A minibinder for a Cytophagales antitoxin-like protein

The target is a protein from Cytophagales that contains an antitoxin Xre/MbcA/ParS-like toxin-binding domain.

Target sequence: MKTNQQLAPQLTGLRAKRPVQIKPNGLDARLNQLAQQLGVTLKELAPLLQLSESTLHRLRRQNALSGPTAERVELLQQAIQHGLRVYAGNEQALRDWLRYPLGELDGRTPLQTLTTIAGFTQVNDVLGRIEHGIFY

The site lies in its C-terminal half. One stretch, from Val86 to Glu104, includes Tyr87, Ala88, Asn90, Asp96, Trp97 and Tyr100. Another runs from Val126 through Arg129, Ile130 and Gly133 to the terminal Tyr136.

The binder is a 72-residue miniprotein, which starts as: MDEEMKKVLKRILKNVKKNPDMSPNGIETYFQVAIFLMKSVEKDPEESEEKKELIKLIQEIRDILEEKAKKQ

Predicted structure:
């Protein structure tokens, strides 16, 4: 990949309102990657970032995140990287696990649990225990 | 499959072997990890010796977890 691939329409195809000279939208690329790794649409990503769809759409047009939203994106990215360590880099295995109800989460899935800060801590604790073999 | 998958599976195997008091939630969670990793390995259509090794590691992990579940 030696040419303008980060400018390629594939990364901005969902937002291809500027067809000829598509410059990289750093936020669009980041959010699309996050959604892809979680196995959700951008619509479904909004509640994971504690945003309405309209607010997420506006932030994408502005190519900017507020401090709290940027922190939320970073927390989700950390959880994904933690989960990929558990699943040996297999994104589909991680996506499947994210959708499996766990007793440790009172029957909720990890994905459902990741909608809150307290839930983020719970999911990371589960992943840490899996990685290090610590169960009581 | 690659060396990273083998390293992860060997770490999990060691962890399940050395934990005599694994909780029911822990047993279930590791079962799900093993199930999803097996699906990933089985998707590879190439029947290599590495694939066979990975399957054996996953099966051994599942066998140990089944033993722990029976003692619950």
């Amino acid at each position: 990949m030696k040419t303008n691939q980060q400018l390629a329409p594939q990364l901005t195809g969902l937002r291809a309102k500027r067809p000829v000279q598509i410059k990289p939208n750093g936020l669009d690329a980041r959010l699309n990657q996050l959604a892809q790794q979680l196995g959700v649409t951008l619509k479904e990503l909004a509640p994971l970032l504690q945003l309405s769809e309209s607010t997420l759409h506006r932030l994408r047009r502005q190519n900017a995140l507020s401090g709290p939203t940027a922190e939320r994106v970073e927390l989700l990215q950390q959880a994904i990287q933690h989960g990929l360590r558990v699943y040996a880099g297999n994104e589909q295995a991680l996506r499947d696990w994210l959708r499996y109800p766990l007793g440790e989460l009172d029957g909720r899935t990890p994905l459902q649990t990741l909608t809150t800060i307290a839930g983020f801590t719970q999911v990371n604790d589960v992943l840490g225990r899996i990685e290090h073999g610590i169960f009581y | 499959m690659d060396e990273e998958m083998k390293k992860v599976l060997k770490r999990i195997l060691k962890n399940v072997k050395k934990n005599p008091d694994m909780s029911p939630n822990g047993i279930e969670t590791y079962f799900q990890v093993a199930i999803f990793l097996m699906k990933s390995v089985e998707k590879d259509p190439e029947e290599s010796e590495e694939k066979k090794e990975l399957i054996k590691l996953i099966q051994e992990i599942r066998d140990i977890l089944e033993e722990k579940a029976k003692k619950q």

All structures and effects on binding described here are computed, not measured. Each step edits the best design so far, the incumbent. At the outset, the binder has no reliably predicted placement on the target.

The first step is Gln32Trp, in the binder's second helix, and the prediction is essentially unchanged. The indole rests against the target's Tyr100, but this aromatic contact brings no evident advantage, and the starting design stays.

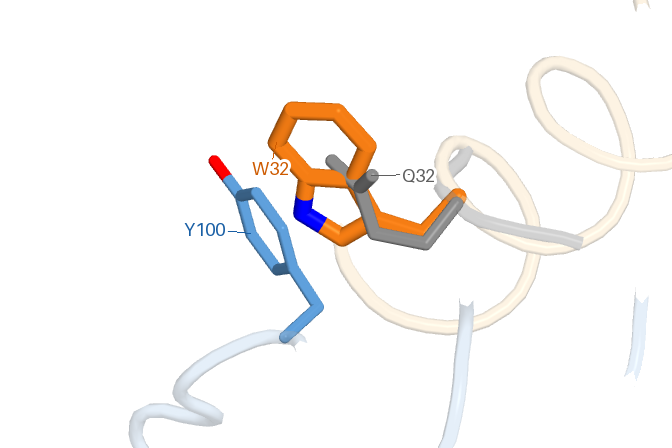
Gln32Trp beside the target's Tyr100, with the old side chain in gray, the new one in orange and target residues in blue. Each close-up shows one of several predicted models, with close polar atoms joined by dashes; the description keeps to bonds found in a majority of the models.

Gln32Asn and Lys39Glu, both in the second helix, leave predicted affinity level. Shortening the amide and reversing the charge still give no dependable placement, and neither edit is kept.

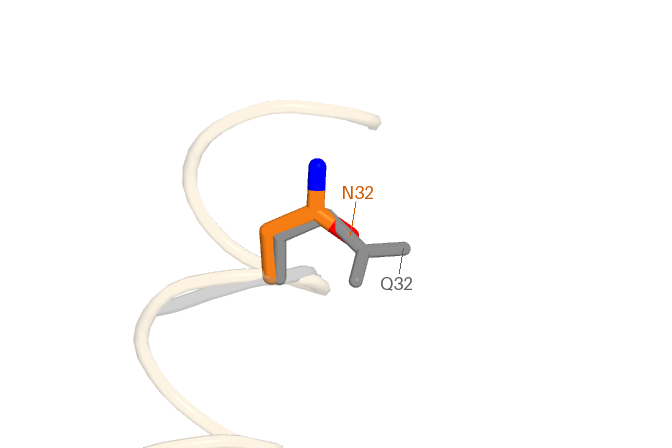
Gln32Asn, with the old binder overlaid on the new pose and no target residue near enough to draw.

Met5Glu in the first helix is paired with Tyr30Phe in the second, and the design comes out behind in the prediction. With the placement uncertain before and after, contacts cannot explain the loss or assign it to either edit.

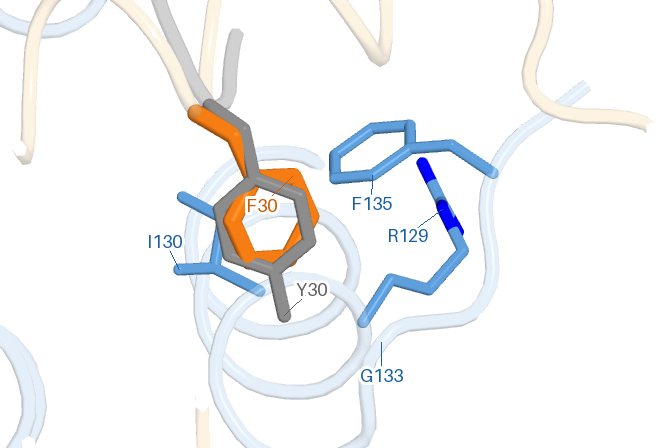
Tyr30Phe with the target's Arg129, Ile130, Gly133 and Phe135.

Next come Ile12Val in the first helix and Val33Trp in the second, and the predicted effect is positive. The binder now has a defined position. Trp33 lies against the target's Val86, Tyr87 and Ile130 and hydrogen-bonds to the Val86 backbone, while Val12 only grazes Ile130. An indole offers a broad nonpolar face and an NH donor, which plausibly suits this patch, although the edits are not tested separately. Both enter the incumbent.

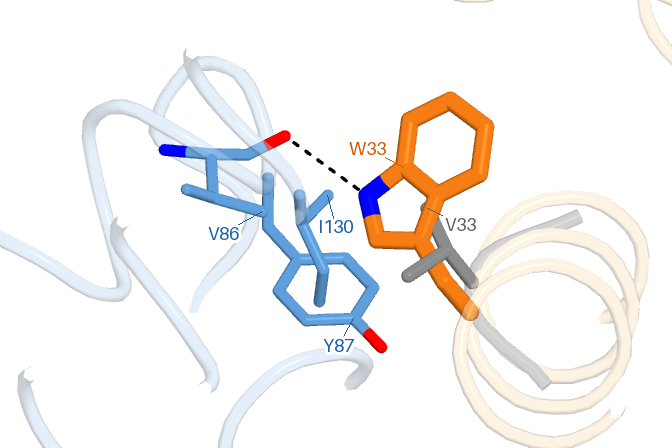
Val33Trp with the target's Val86, Tyr87 and Ile130.

Met1Gln, at the binder's N-terminus, has a neutral predicted effect. Neither residue holds a lasting contact with the target. The target's Phe135 exchanges the binder's Thr29 for Asn19 as a partner, and the incumbent stands.

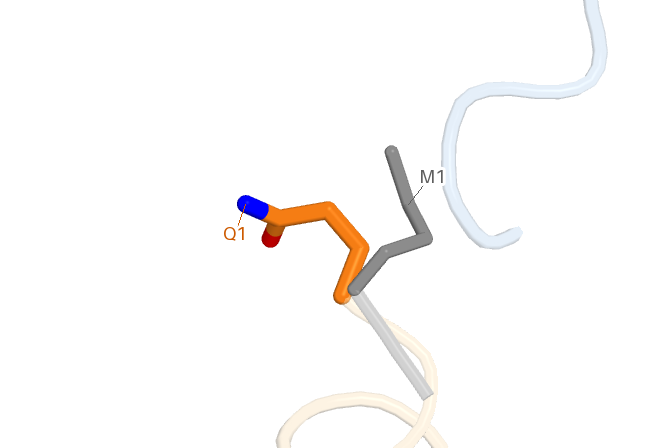
Met1Gln, with the old binder overlaid on the new pose and no target residue within drawing range.

With Met5Tyr, in the first helix, predicted affinity holds steady. Methionine touches the target's Ala88; tyrosine does too, and also meets Val86 and hydrogen-bonds to its backbone. The binder's Thr29 loses Phe135, however, and the edit is dropped.

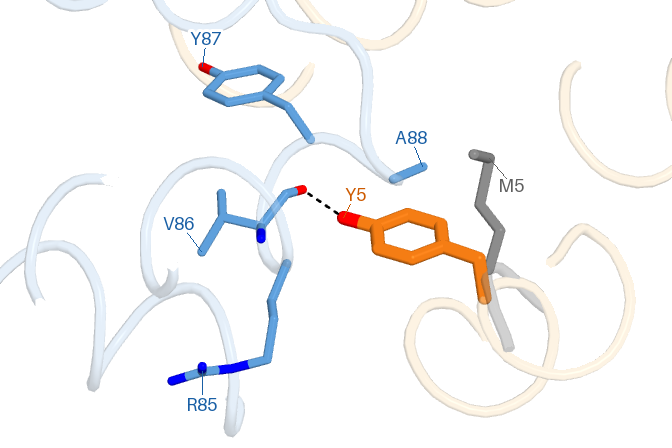
Met5Tyr beside the target's Arg85, Val86, Tyr87 and Ala88.

Trp33Phe and Phe36Ala, in the second helix, together perform on a par with the incumbent in silico. Phe33 keeps the nonpolar contacts of the indole but cannot donate its hydrogen bond. Phe36 had covered the target's Ala93, Asp96, Trp97 and Tyr100, whereas alanine reaches only Ala93. The binder's Glu4 gains Ala88, and its Thr29 loses a hydrogen bond to Glu104. So much lost contact makes the tie hard to explain, and the pair is not adopted.

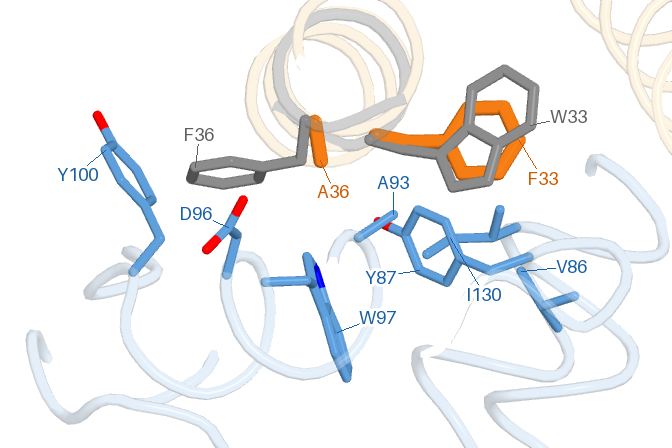
Trp33Phe and Phe36Ala with the target's Val86, Tyr87, Ala93, Asp96, Trp97, Tyr100 and Ile130.

Glu4Lys in the first helix and Ser40Tyr in the second make no appreciable difference to the prediction. Position 4 only brushes the target's Ala88 with either charge. Tyr40 trades the serine's hydrogen bond to Asn90 for one to Asp96 and spreads over Asn90, Gln92 and Ala93, while the binder's Gln32 loses its bond to Tyr100. Gains and losses may cancel, and the incumbent remains.

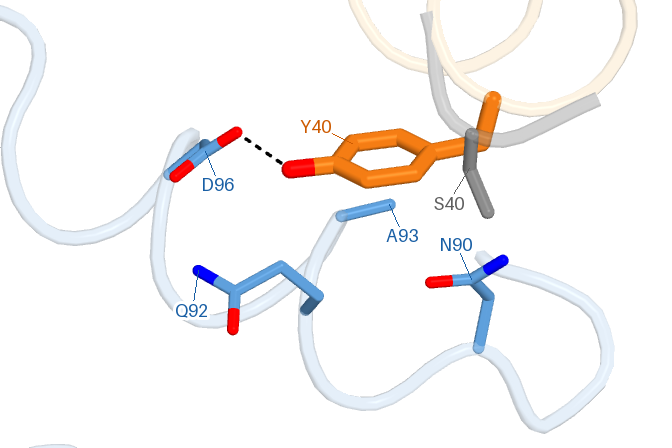
Ser40Tyr with the target's Asn90, Gln92, Ala93 and Asp96.

Asn15Phe, in the first helix, outperforms the incumbent in silico. Asparagine touched only the target's Gly133, but the phenyl ring reaches His132 and Tyr136 as well. Glycine leaves room for a ring to approach the backbone, and the two aromatic neighbors probably make good partners. The binder's Val8, Arg11 and Val12 also close onto Ile134, although Arg11 loses a hydrogen bond to the Glu131 backbone and Thr29 and Tyr30 leave Phe135. Phe15 is carried forward.

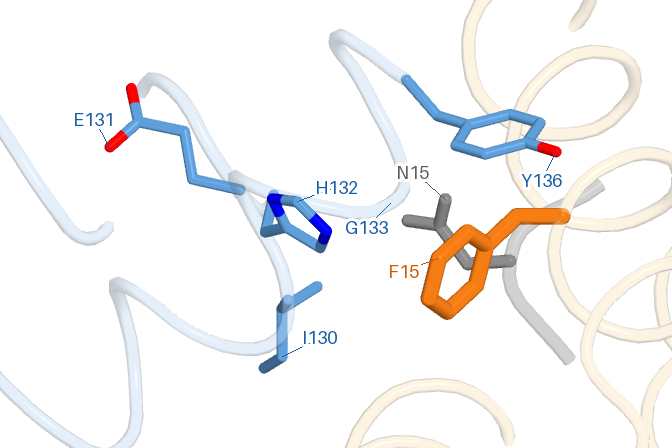
Asn15Phe with the target's Ile130, Glu131, His132, Gly133 and Tyr136.

When Met5Gln in the first helix is combined with Leu37Phe in the second, predicted affinity rises. Gln5 sits against the target's Ala88, which methionine by now only skimmed, and Phe37 takes over the leucine's contact with Tyr87, pairing two aromatic rings. The binder also shifts, restoring the bond from Arg11 to Glu131 and giving up the three contacts with Ile134. The credit cannot be divided, and both edits are kept.

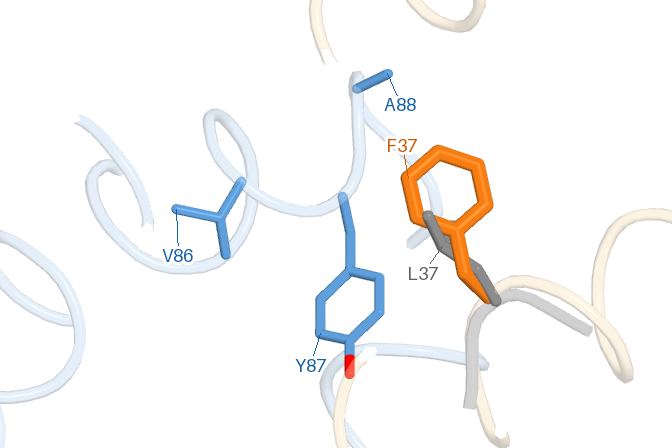
Leu37Phe beside the target's Val86, Tyr87 and Ala88.

Tyr30Phe is now made alone, and the predicted effect is strongly negative. Tyr30 had hydrogen-bonded to the backbone of the target's Arg129 and leaned on Ile130. Without the hydroxyl, the binder can no longer be placed reliably, which suggests that this polar group helps fix its position. Tyrosine stays.

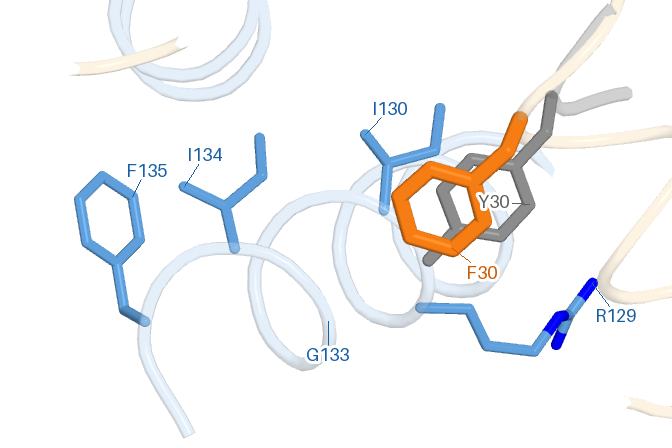
Tyr30Phe with the target's Arg129, Ile130, Gly133, Ile134 and Phe135.

Gly26Asp, early in the second helix, comes out ahead in the prediction. Glycine made no lasting contact, whereas the carboxylate forms a salt bridge with the target's Arg129, a likely source of the gain. The binder moves again: Gln5 hydrogen-bonds to Asn90 and Val8 meets Ala88 and Ile134, while Arg11, Asn25 and Glu28 lose their links to Glu131, Glu104 and Gly103, respectively. Asp26 joins the incumbent.

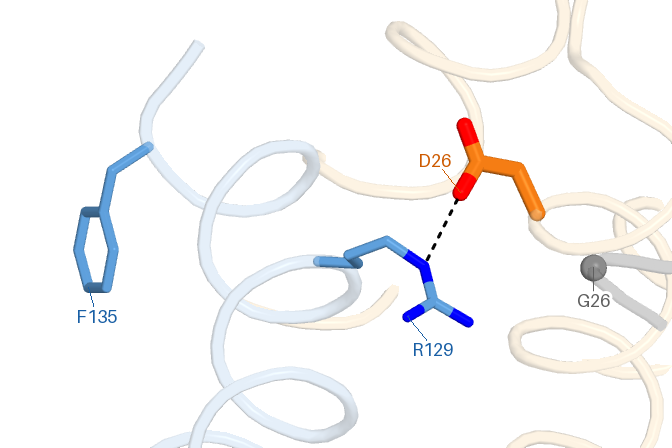
Gly26Asp with the target's Arg129 and Phe135.

Tyr30Phe is repeated on this background, and predicted affinity falls sharply. The ring still lies against the target's Arg129, Ile130 and Gly133, but the tyrosine's hydrogen bonds to the backbone of all three are gone. The binder's Gln5, Phe15 and Ser40 each lose a contact too, while Phe36 gains Tyr87. Since the ring keeps its partners, the hydroxyl appears to be what matters, and the edit is rejected.

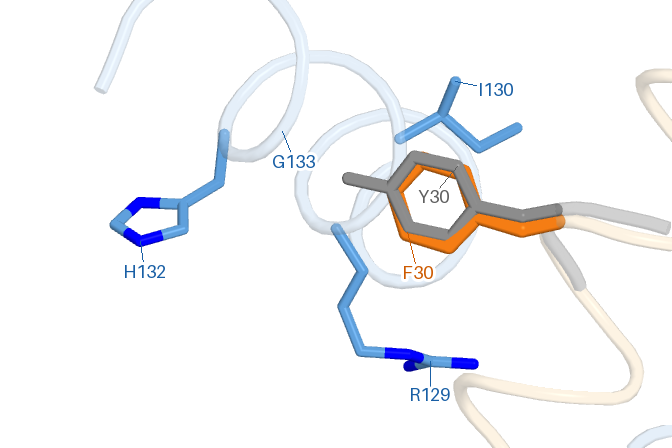
Tyr30Phe with the target's Arg129, Ile130, His132 and Gly133.

Lys18Glu in the first helix and Asp63Lys in the third underperform badly in silico. Neither position steadily touches the target, before or after. The binder's Gln5 loses its bond to Asn90, but Phe36 gains Tyr87 and Lys43 forms a salt bridge with Asp96. These contacts do not account for so large a drop, and both charge reversals are discarded.

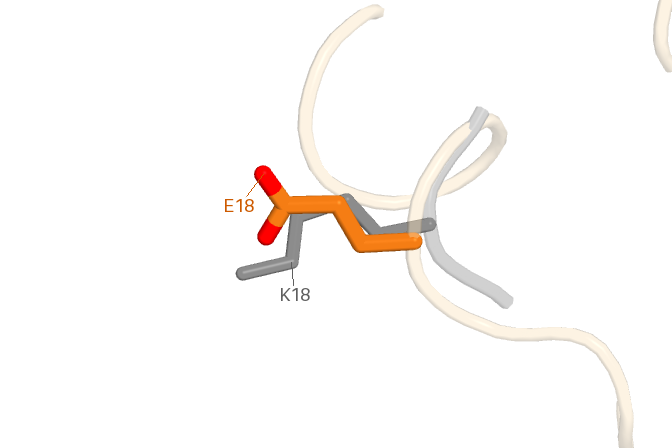
Lys18Glu, with no target residue close enough to draw.

For Glu4Ala in the first helix with Phe36Met in the second, the predicted effect is negligible. Alanine keeps only a glancing contact with the target's Ala88, where glutamate sat more closely. The flexible methionine retains the ring's contacts with Asp96, Trp97 and Tyr100 and adds Tyr87. The incumbent is unchanged.

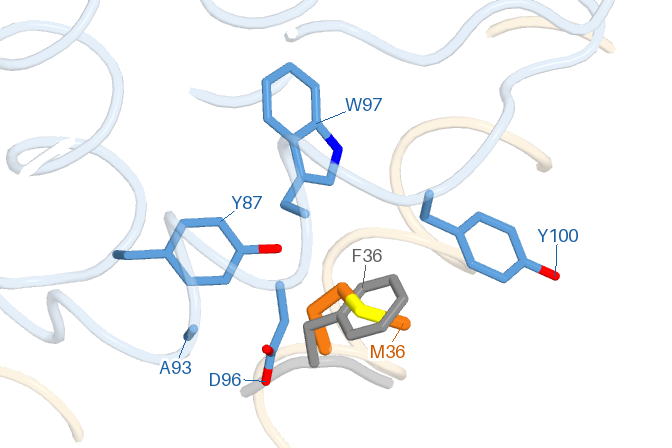
Phe36Met with the target's Tyr87, Ala93, Asp96, Trp97 and Tyr100.

Phe36Met by itself comes out far behind in the prediction. Methionine again keeps all of the ring's partners, this time adding the target's Tyr87 and Ala93, so contacts do not explain the loss. Nor can a ring be called essential, since methionine and alanine were each tolerated here alongside another edit. Phe36 is retained.

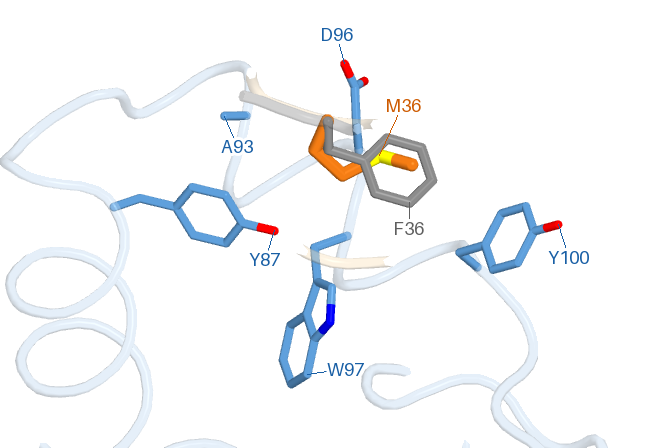
Phe36Met alone, with the target's Tyr87, Ala93, Asp96, Trp97 and Tyr100.

With Lys68Gln, in the third helix, predicted affinity falls steeply. Neither side chain engages the target, yet the binder's Phe15 loses Tyr136, Thr29 loses a hydrogen bond to Arg129, and Tyr30 no longer rests on that arginine. Any effect is presumably indirect, and the edit is not kept.

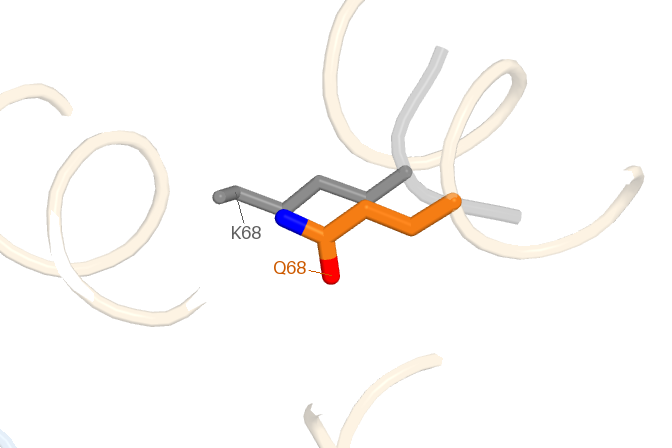
Lys68Gln, with no target residue near enough to draw.

The best design overall carries Met5Gln, Ile12Val, Asn15Phe, Gly26Asp, Val33Trp and Leu37Phe. It comes out far ahead of the start in the prediction, with a confidently modelled interface.

Final sequence: MDEEQKKVLKRVLKFVKKNPDMSPNDIETYFQWAIFFMKSVEKDPEESEEKKELIKLIQEIRDILEEKAKKQ

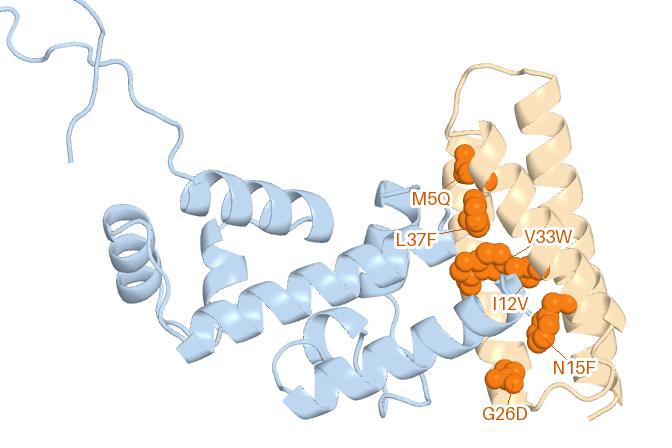
The final complex, with the target in pale blue, the binder in pale orange and side chains that differ from the start as orange spheres.

The predictions favor a binder that meets this target with two helices, combining aromatic packing with a few well-placed polar groups. The clearest preferences are a tyrosine at binder position 30, bonding to the target's backbone at Arg129, Ile130 and Gly133; a carboxylate at 26, facing Arg129; and an aromatic ring at 15, against His132, Gly133 and Tyr136. A large aromatic at 33 covers Val86, Tyr87 and Ile130, with Phe37 also on Tyr87, though each arrived with a second edit. Phenylalanine is the safer choice at 36, over Asp96, Trp97 and Tyr100.

Around this core, the binder's Val8, Arg11 and Val12 cover the target's Ile134, Gln5 and Ser40 hydrogen-bond to Asn90, Thr29 bonds to Glu104 and Arg129, and Lys39 pairs with Asp96. Larger aromatics at 5, 32 or 40 bring no predicted gain in the designs tried. The predictions weigh against removing the Tyr30 hydroxyl, making Phe36Met alone, and assuming that charged residues outside the interface, such as Lys68 or the pair Lys18 and Asp63, can be changed freely.